Recognition of an acidic response regulator surface by a nanobody

Exposed carboxylates are well solvated, and a binder that covers them must replace the water it displaces. This site, on a response regulatory domain-containing protein from the Telluria group, posed that problem in loops where acidic side chains lay among proline, tryptophan and open backbone. No experiment stands behind the structures or binding outcomes described here; all are predictions.

Target sequence: MNQINARVLLVDDNKDAVDMVSQFLFIQRIDRRVAYNGASAVALLAEWPADIVLLDIEMPGMDGYETAIAMHALPRCAELPIVAWTGWDDPGSREAMARAHMVSRLTKPVAMAELLAMVSRFSSGDPTR

Starting nanobody: QVQLQESGGGLVQPGGSLRLSCAASGFTIYDYSMRWYRQAPGEEREFVAFIRRGSDSTNYADSVKGRFTISRDNGKNTLYLQMNSLKPEDTAVYFCVASDSSGNKSWGQGTQVTVSS

Here is the predicted structure of the unmutated complex.
């Protein structure tokens, strides 16, 4: 079984849920960091070059679409894969994901195998990390 | 046709209280994530409080936590912000904001809160 060699940024205001996913990735030997809101996620990404972002949509202050747009505006982040975490598949969400340049969606609650497959699918590491 | 109308602002002394109301029409307030923002002169809009659609889950900016309470009355289709222990730095125009599942935001016109001796 191939080792996933990627830096994963997890963003969700539900601390217990995101910390559980973070611990799962740690056990899988996957490098990861966590942010609990949009503003801190953008700040962290500027300092730590992630290969993929898993990003909650319904967050207080900045929502996930606003956060994704801000992330893509950072230097060298225009093509960064950002995957939406959502419990919703409303008709308008696909247009909003397209405007925010999000590459895919994980429906909550997420199976850990599905999460790993998504990380593997979009992880093309930057050789300078 | 989403419309939001804030009211309840005014002049209050430091340590005082105000309750802001936001009457909503054109949609059911329970089905939208609702927020209060504020904007002081010459500053950008600042997040104040959040209540999640379909639940009682709330969140607050650190600067207001413990002093402000967001709530809604679904029967009146109205959002509230109870503001206690007001400080001069709370002086701002307060906006009610509704977000749909796509993140589209509808803004009210705002209500002025002035905290001054």
């Amino acid at each position: 079984m191939n080792q996933i060699n990627a830096r994963v940024l997890l963003v969700d205001d539900n601390k217990d849920a995101v910390d559980m996913v973070s611990q799962f990735l740690f056990i899988q030997r996957i490098d990861r960091r966590v942010a609990y809101n949009g503003a801190s996620a953008v700040a962290l990404l500027a300092e730590w070059p992630a290969d993929i972002v898993l990003l909650d949509i319904e967050m207080p202050g900045m929502d996930g679409y606003e956060t994704a747009i801000a992330m893509h505006a950072l230097p060298r982040c225009a093509e960064l894969p950002i995957v939406a975490w959502t419990g919703w598949d409303d008709p308008g969400s696909r247009e909003a994901m397209a405007r925010a340049h999000m590459v895919s969606r994980l429906t909550k609650p997420v199976a850990m195998a599905e999460l790993l497959a998504m990380v593997s699918r979009f992880s093309s590491g930057d050789p300078t990390r | 046709q989403v419309q939001l109308q804030e009211s309840g602002g005014g002049l209050v002394q430091p340590g005082g209280s105000l309750r802001l109301s936001c009457a909503a029409s054109g949609f059911t307030i329970y089905d939208y994530s609702m927020r209060w923002y504020r904007q002081a002169p010459g500053e950008e809009r600042e997040f104040v409080a959040f209540i999640r659609r379909g639940s009682d889950s709330t969140n607050y900016a650190d600067s207001v936590k413990g002093r402000f309470t967001i709530s809604r009355d679904n029967g009146k289709n109205t959002l509230y912000l109870q503001m206690n222990s007001l400080k001069p730095e709370d002086t701002a125009v307060y906006f009610c904001v509704a977000s749909d599942s796509s993140g589209n935001k509808s803004w009210g016109q705002g209500t002025q809160v002035t905290v001054s001796s």

Numbering is sequential along each chain, with no antibody scheme applied. At the start, the binder's Ser33, Arg52 and Arg53 converged on target Glu58, while its Phe47, Phe50 and Asn59 lay against target Pro60. Binder Lys105 paired with target Asp63 and Glu66. Each mutant was built on and compared with the reference, the best design up to that point.

(1) When introduced into this binder, p.Gly54Arg was predicted to improve binding. Neither residue at this CDR2 position made a lasting target contact, although binder Ser33 now packed against target Glu58. Added positive charge near an acidic surface, or altered loop flexibility, may have helped. The mutant became the reference.

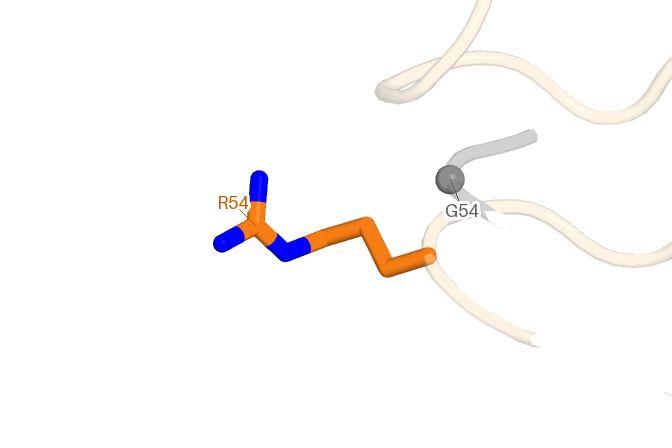
Close-up of p.Gly54Arg, with the old side chain in gray and the new in orange; target residues, blue in these views, are too distant to appear here. Here and below, any dashes link polar atoms that lie close in one sampled model; the text counts only contacts that most of the models share.

(2) For p.Arg52Tyr + p.Arg53Lys + p.Lys105Arg, the prediction was a large setback. In CDR2, Arg52 had formed salt bridges with target Asp13 and Glu58, and Arg53 with Glu58; in CDR3, Lys105 had paired with target Asp63 and Glu66. No reliable complex emerged. Losing the charge at 52 was a plausible cause, but could not be separated from the other changes.

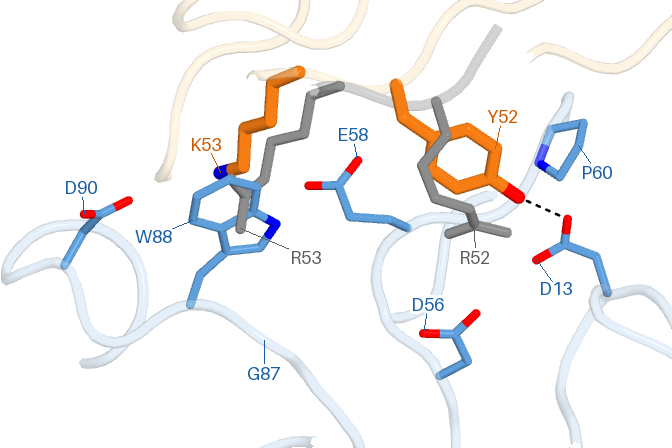
p.Arg52Tyr and p.Arg53Lys near target Asp13, Glu58 and Trp88.

(3) With p.Arg53Gln, the modelled interaction was disfavored. Glutamine still lay against target Trp88, but lost both the salt bridge and the hydrogen bond from its own backbone to target Glu58. Binder Ser33 also stopped packing there, suggesting a generally looser hold on that glutamate.

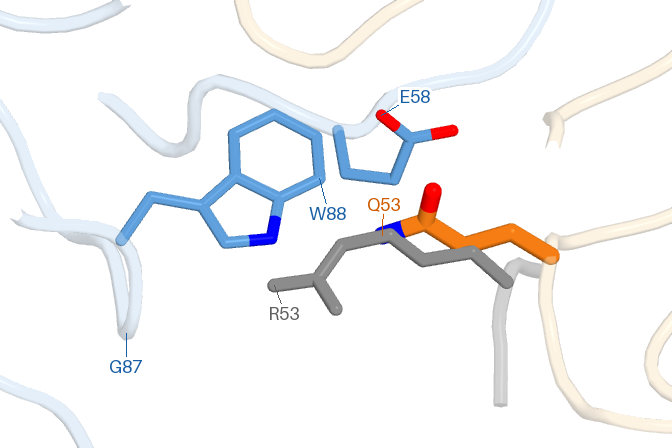
p.Arg53Gln with target Glu58, Gly87 and Trp88.

(4) The mutation p.Arg35Tyr was predicted to be strongly affinity-lowering. This CDR1 arginine had donated a hydrogen bond to the backbone of target Met59, whereas the mutant could not be placed dependably. A broad, rigid ring may have fitted poorly against the target loop.

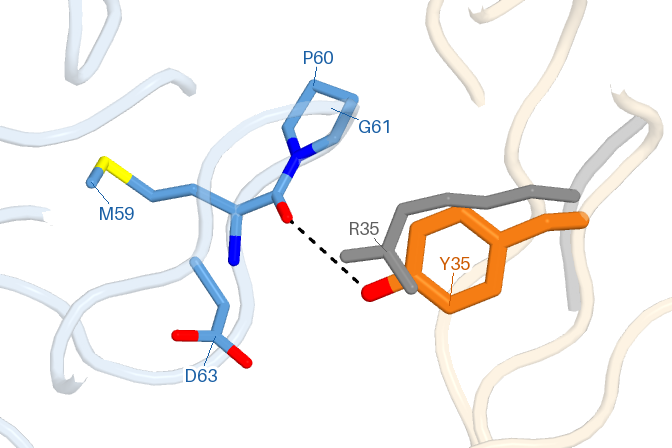
p.Arg35Tyr beside target Met59, Pro60, Gly61 and Asp63.

(5) With p.Ser33Arg, computed binding deteriorated relative to the reference. The small CDR1 serine had both hydrogen-bonded to and packed against target Glu58; arginine left the binding geometry uncertain. Its charge was complementary, but its length probably crowded a glutamate already surrounded by binder side chains.

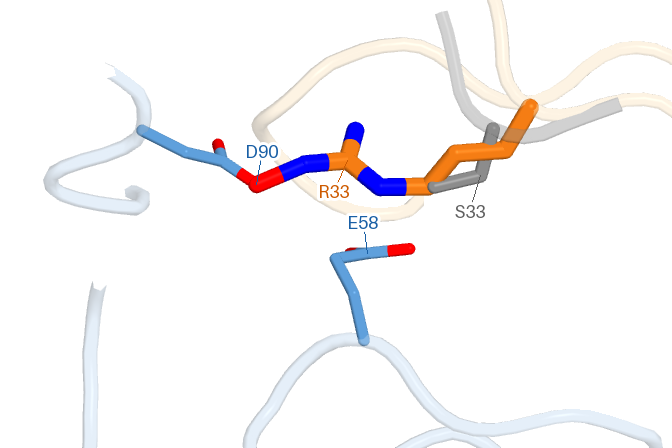
p.Ser33Arg with target Glu58 and Asp90.

(6) Between p.Asn59Gln and the reference, the predicted advantage went to the reference. Either amide at this CDR2 position rested on target Pro60, but the mutant lacked the salt bridge from binder Arg53 to target Glu58. The extra methylene may have shifted the loop.

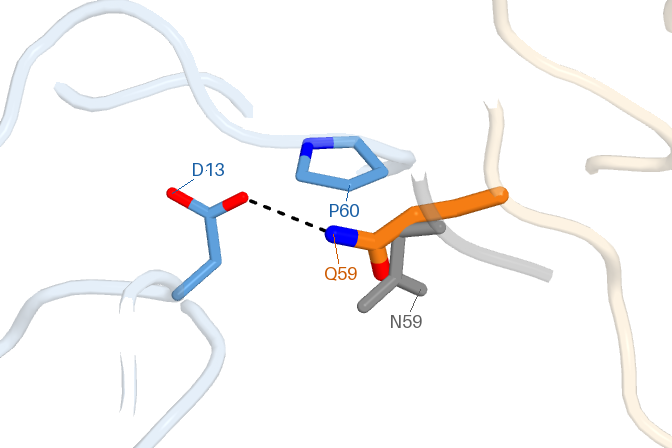
p.Asn59Gln with target Asp13 and Pro60.

(7) Introducing p.Arg52Lys improved predicted binding. Lysine kept the salt bridge to target Asp13 and the packing on target Glu58, while giving up arginine's salt bridge and hydrogen bond to the latter. Those losses did not explain the gain, though a compact ammonium group may have suited the space better than guanidinium. This mutant became the reference.

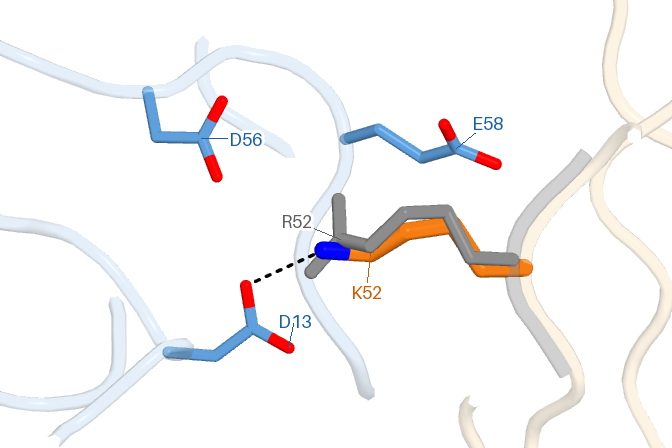
p.Arg52Lys among target Asp13, Asp56 and Glu58.

(8) The forecast for p.Ser33Asn + p.Phe50Met + p.Asp56Gly was a setback. Asn33 kept the hydrogen bond to target Glu58 but not the packing. In CDR2, Phe50 had covered target Glu58, Met59 and Pro60, whereas methionine reached only Pro60; binder position 56 had no stable contact in either form. Binder Lys52 and Arg53 also ceased packing on Glu58. Despite new hydrogen bonds to the target backbone, the glutamate seemed less enclosed, with no single mutation demonstrably responsible.

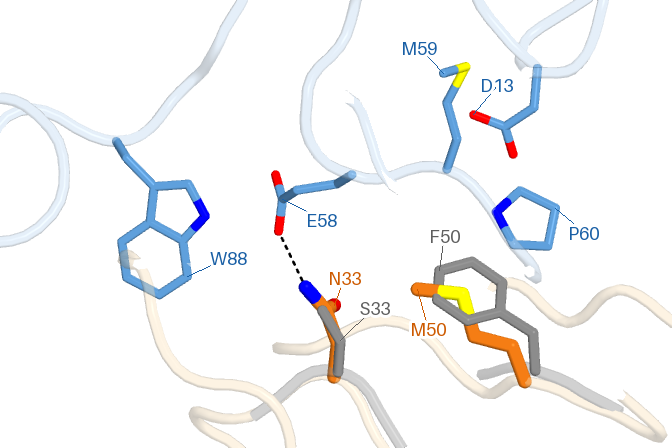
p.Ser33Asn and p.Phe50Met with target Glu58, Met59 and Pro60.

(9) Under p.Ser33Gly, association was expected to be disfavored. Glycine only grazed target Glu58, and the serine hydrogen bond disappeared. A new bond from binder framework Tyr37 to the backbone of target Gly61 apparently did not compensate. Position 33 seemed to need a polar group as well as modest size.

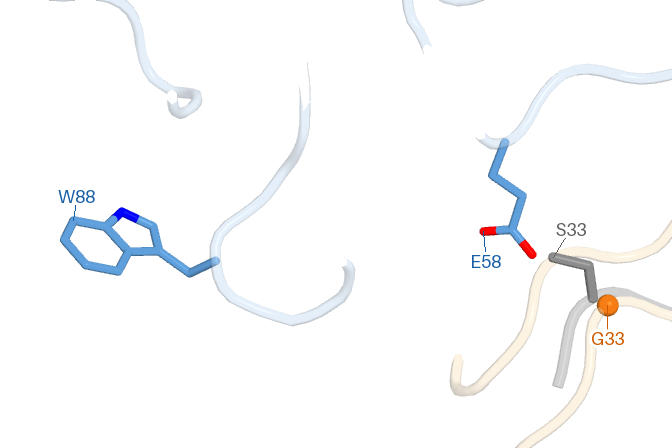
p.Ser33Gly with target Glu58 and Trp88.

(10) The prediction classed p.Asn104Lys as affinity-lowering. Neither side chain at this CDR3 position engaged the target persistently, but binder Ser102 exchanged its hydrogen bond to the backbone of target Gly92 for simple packing. The effect was probably indirect, and added positive charge was no guarantee of a gain.

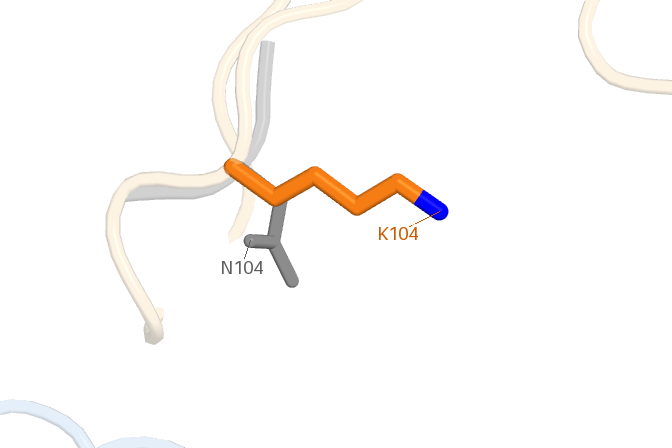
Close-up of p.Asn104Lys, with no target residue near enough to be drawn.

(11) With p.Ser33Lys + p.Arg53Pro + p.Asp100Leu, modelled binding deteriorated sharply. Ser33 and the backbone of Arg53 had hydrogen-bonded to target Glu58, while Asp100 in CDR3 had merely brushed target Trp88. No credible arrangement was found. Proline lacks a backbone NH and lysine may have crowded position 33, but their effects were not isolated.

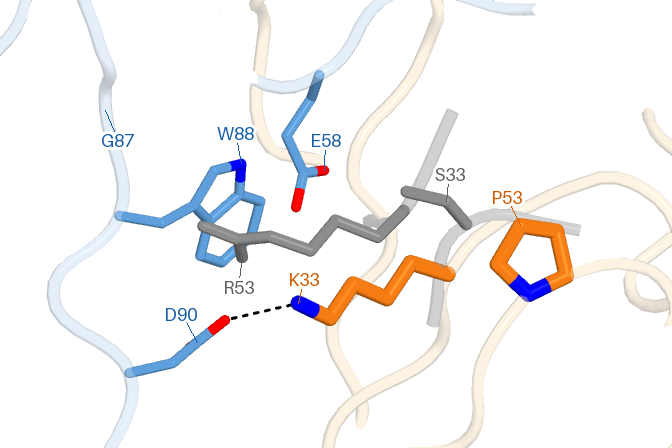
p.Ser33Lys and p.Arg53Pro near target Glu58, Trp88 and Asp90.

(12) Comparing p.Arg35Asn + p.Phe50Met + p.Thr58Lys with the reference gave the mutant the predicted advantage. Asn35 surrendered the hydrogen bond to target Met59, Met50 packed on target Met59 and Pro60 but left Glu58, and binder position 58 in CDR2 stayed without a lasting contact. Binder Tyr37, Lys52 and Arg53 gained hydrogen bonds to the backbones of target Gly61, Glu58 and Gly87, respectively. Smaller or more flexible side chains may have allowed closer seating, although credit belonged to the combination. All three mutations were carried forward.

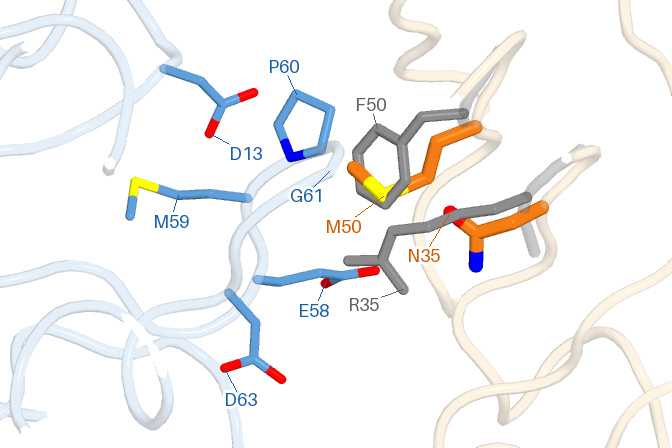
p.Arg35Asn and p.Phe50Met along target Glu58, Met59, Pro60 and Gly61.

(13) When introduced together, p.Lys52Arg + p.Arg53Leu + p.Asn59Asp were predicted to impair binding severely. Lys52 had paired with target Asp13, Asn59 had by now formed a hydrogen bond to it, and Arg53 had contacted target Glu58, Gly87 and Trp88. The mutant had no trustworthy bound model. Placing a carboxylate near Asp13 while removing a positive charge may have been repulsive, though individual contributions remained unresolved.

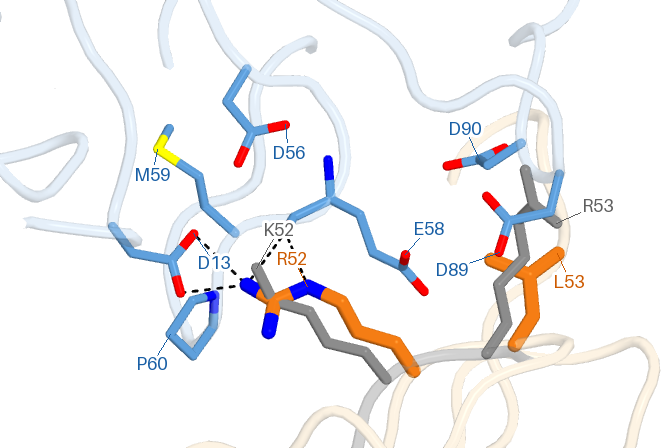
p.Lys52Arg and p.Arg53Leu near target Asp13, Glu58 and Asp90.

(14) The computed verdict on p.Arg53Met was an essentially neutral change. Methionine lost the hydrogen bond to target Gly87 but preserved the packing on Trp88 and, unlike glutamine earlier, the bond from its own backbone to Glu58. In this reference Arg53 had no salt bridge to lose, so those retained contacts appeared to matter more than charge. Arginine was kept.

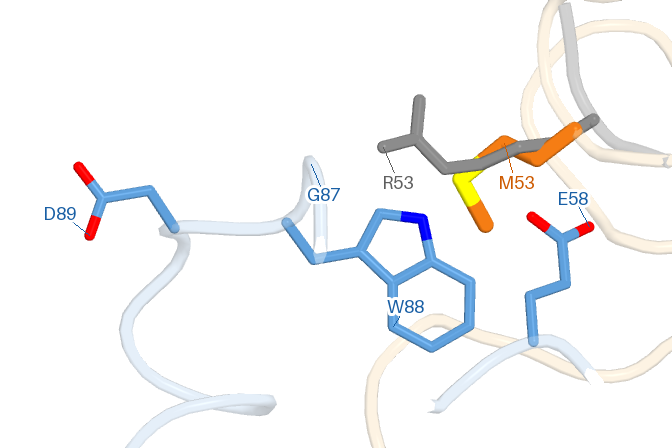
p.Arg53Met with target Glu58, Gly87 and Trp88.

(15) Under p.Ser33Asn + p.Asp56Gly + p.Asn104Lys, the predicted interaction was largely unaffected. Asn33 again hydrogen-bonded to target Glu58 without packing on it, and binder positions 56 and 104 remained without stable contacts. Binder Arg53 traded its backbone bond to Glu58 for a salt bridge, perhaps offsetting packing lost by Met50 and Lys52. Each mutation had appeared in a poorer mutant before, which suggested dependence on context. The reference stood.

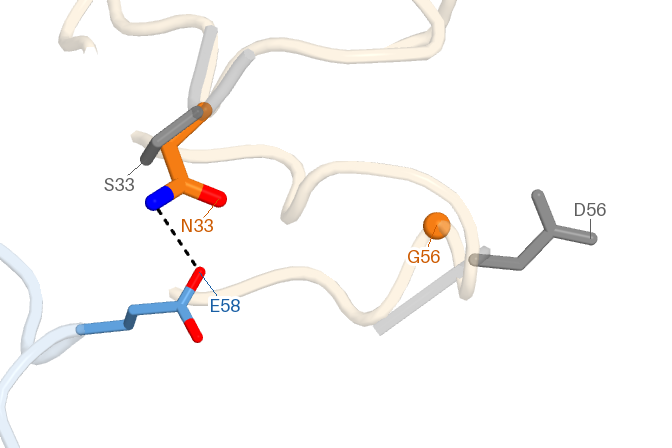
p.Ser33Asn and p.Asp56Gly, with target Glu58.

(16) The mutation p.Gly103Arg was modelled as strongly affinity-lowering. The CDR3 glycine had scarcely met target Asp63 and Tyr65, whereas arginine packed against the helical residues Tyr65 and Ala96. Binder Arg54 gained contact with target Trp88, but Ser101 lost it, and Arg53 lost its bond to target Gly87. The added bulk may have displaced the binder or strained a turn that relied on glycine.

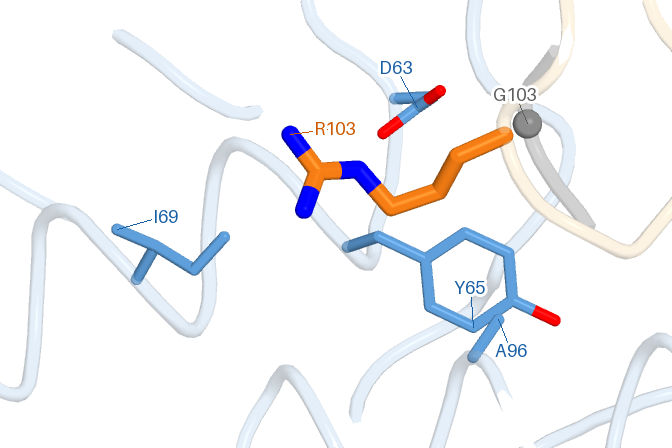
p.Gly103Arg with target Asp63, Tyr65, Ile69 and Ala96.

The best design was mutant 12, carrying p.Arg35Asn + p.Phe50Met + p.Arg52Lys + p.Gly54Arg + p.Thr58Lys. Its predicted binding was far better than that of the starting nanobody, and its interface was modelled with moderate confidence.

Final nanobody: QVQLQESGGGLVQPGGSLRLSCAASGFTIYDYSMNWYRQAPGEEREFVAMIKRRSDSKNYADSVKGRFTISRDNGKNTLYLQMNSLKPEDTAVYFCVASDSSGNKSWGQGTQVTVSS

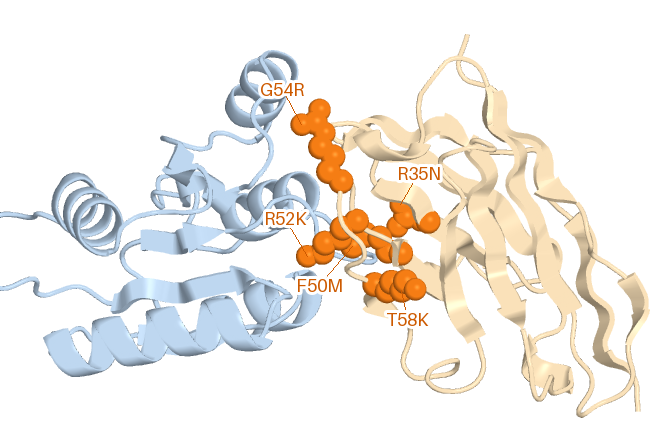
The whole final complex, with the target in pale blue, the binder in pale orange and side chains differing from the start as orange spheres.

The predictions favored a binder that closely surrounded target Glu58. This called for a small hydrogen-bonding side chain at binder position 33, preferably serine; lysine at 52, reaching target Asp13; and arginine or methionine at 53, lying on target Trp88 with its backbone available to Glu58. Binder Phe47, Met50 and Asn59 covered target Pro60, while Tyr37 bonded to the adjacent backbone. In CDR3, Ser101 and Ser102 supplied hydrogen bonds around target Asp90 and Gly92, and Lys105 paired with target Asp63 and Glu66, although none was tested alone.

Among binder substitutions, the predictions disfavored tyrosine at 35, arginine or glycine at 33, glutamine at 53 or 59, and arginine at 103. Positive charge was welcome at 54 and accepted at 58 within a combination, but lysine alone at 104 was unfavorable. On this acidic surface, complementary charge appeared useful only where it left the close fit intact.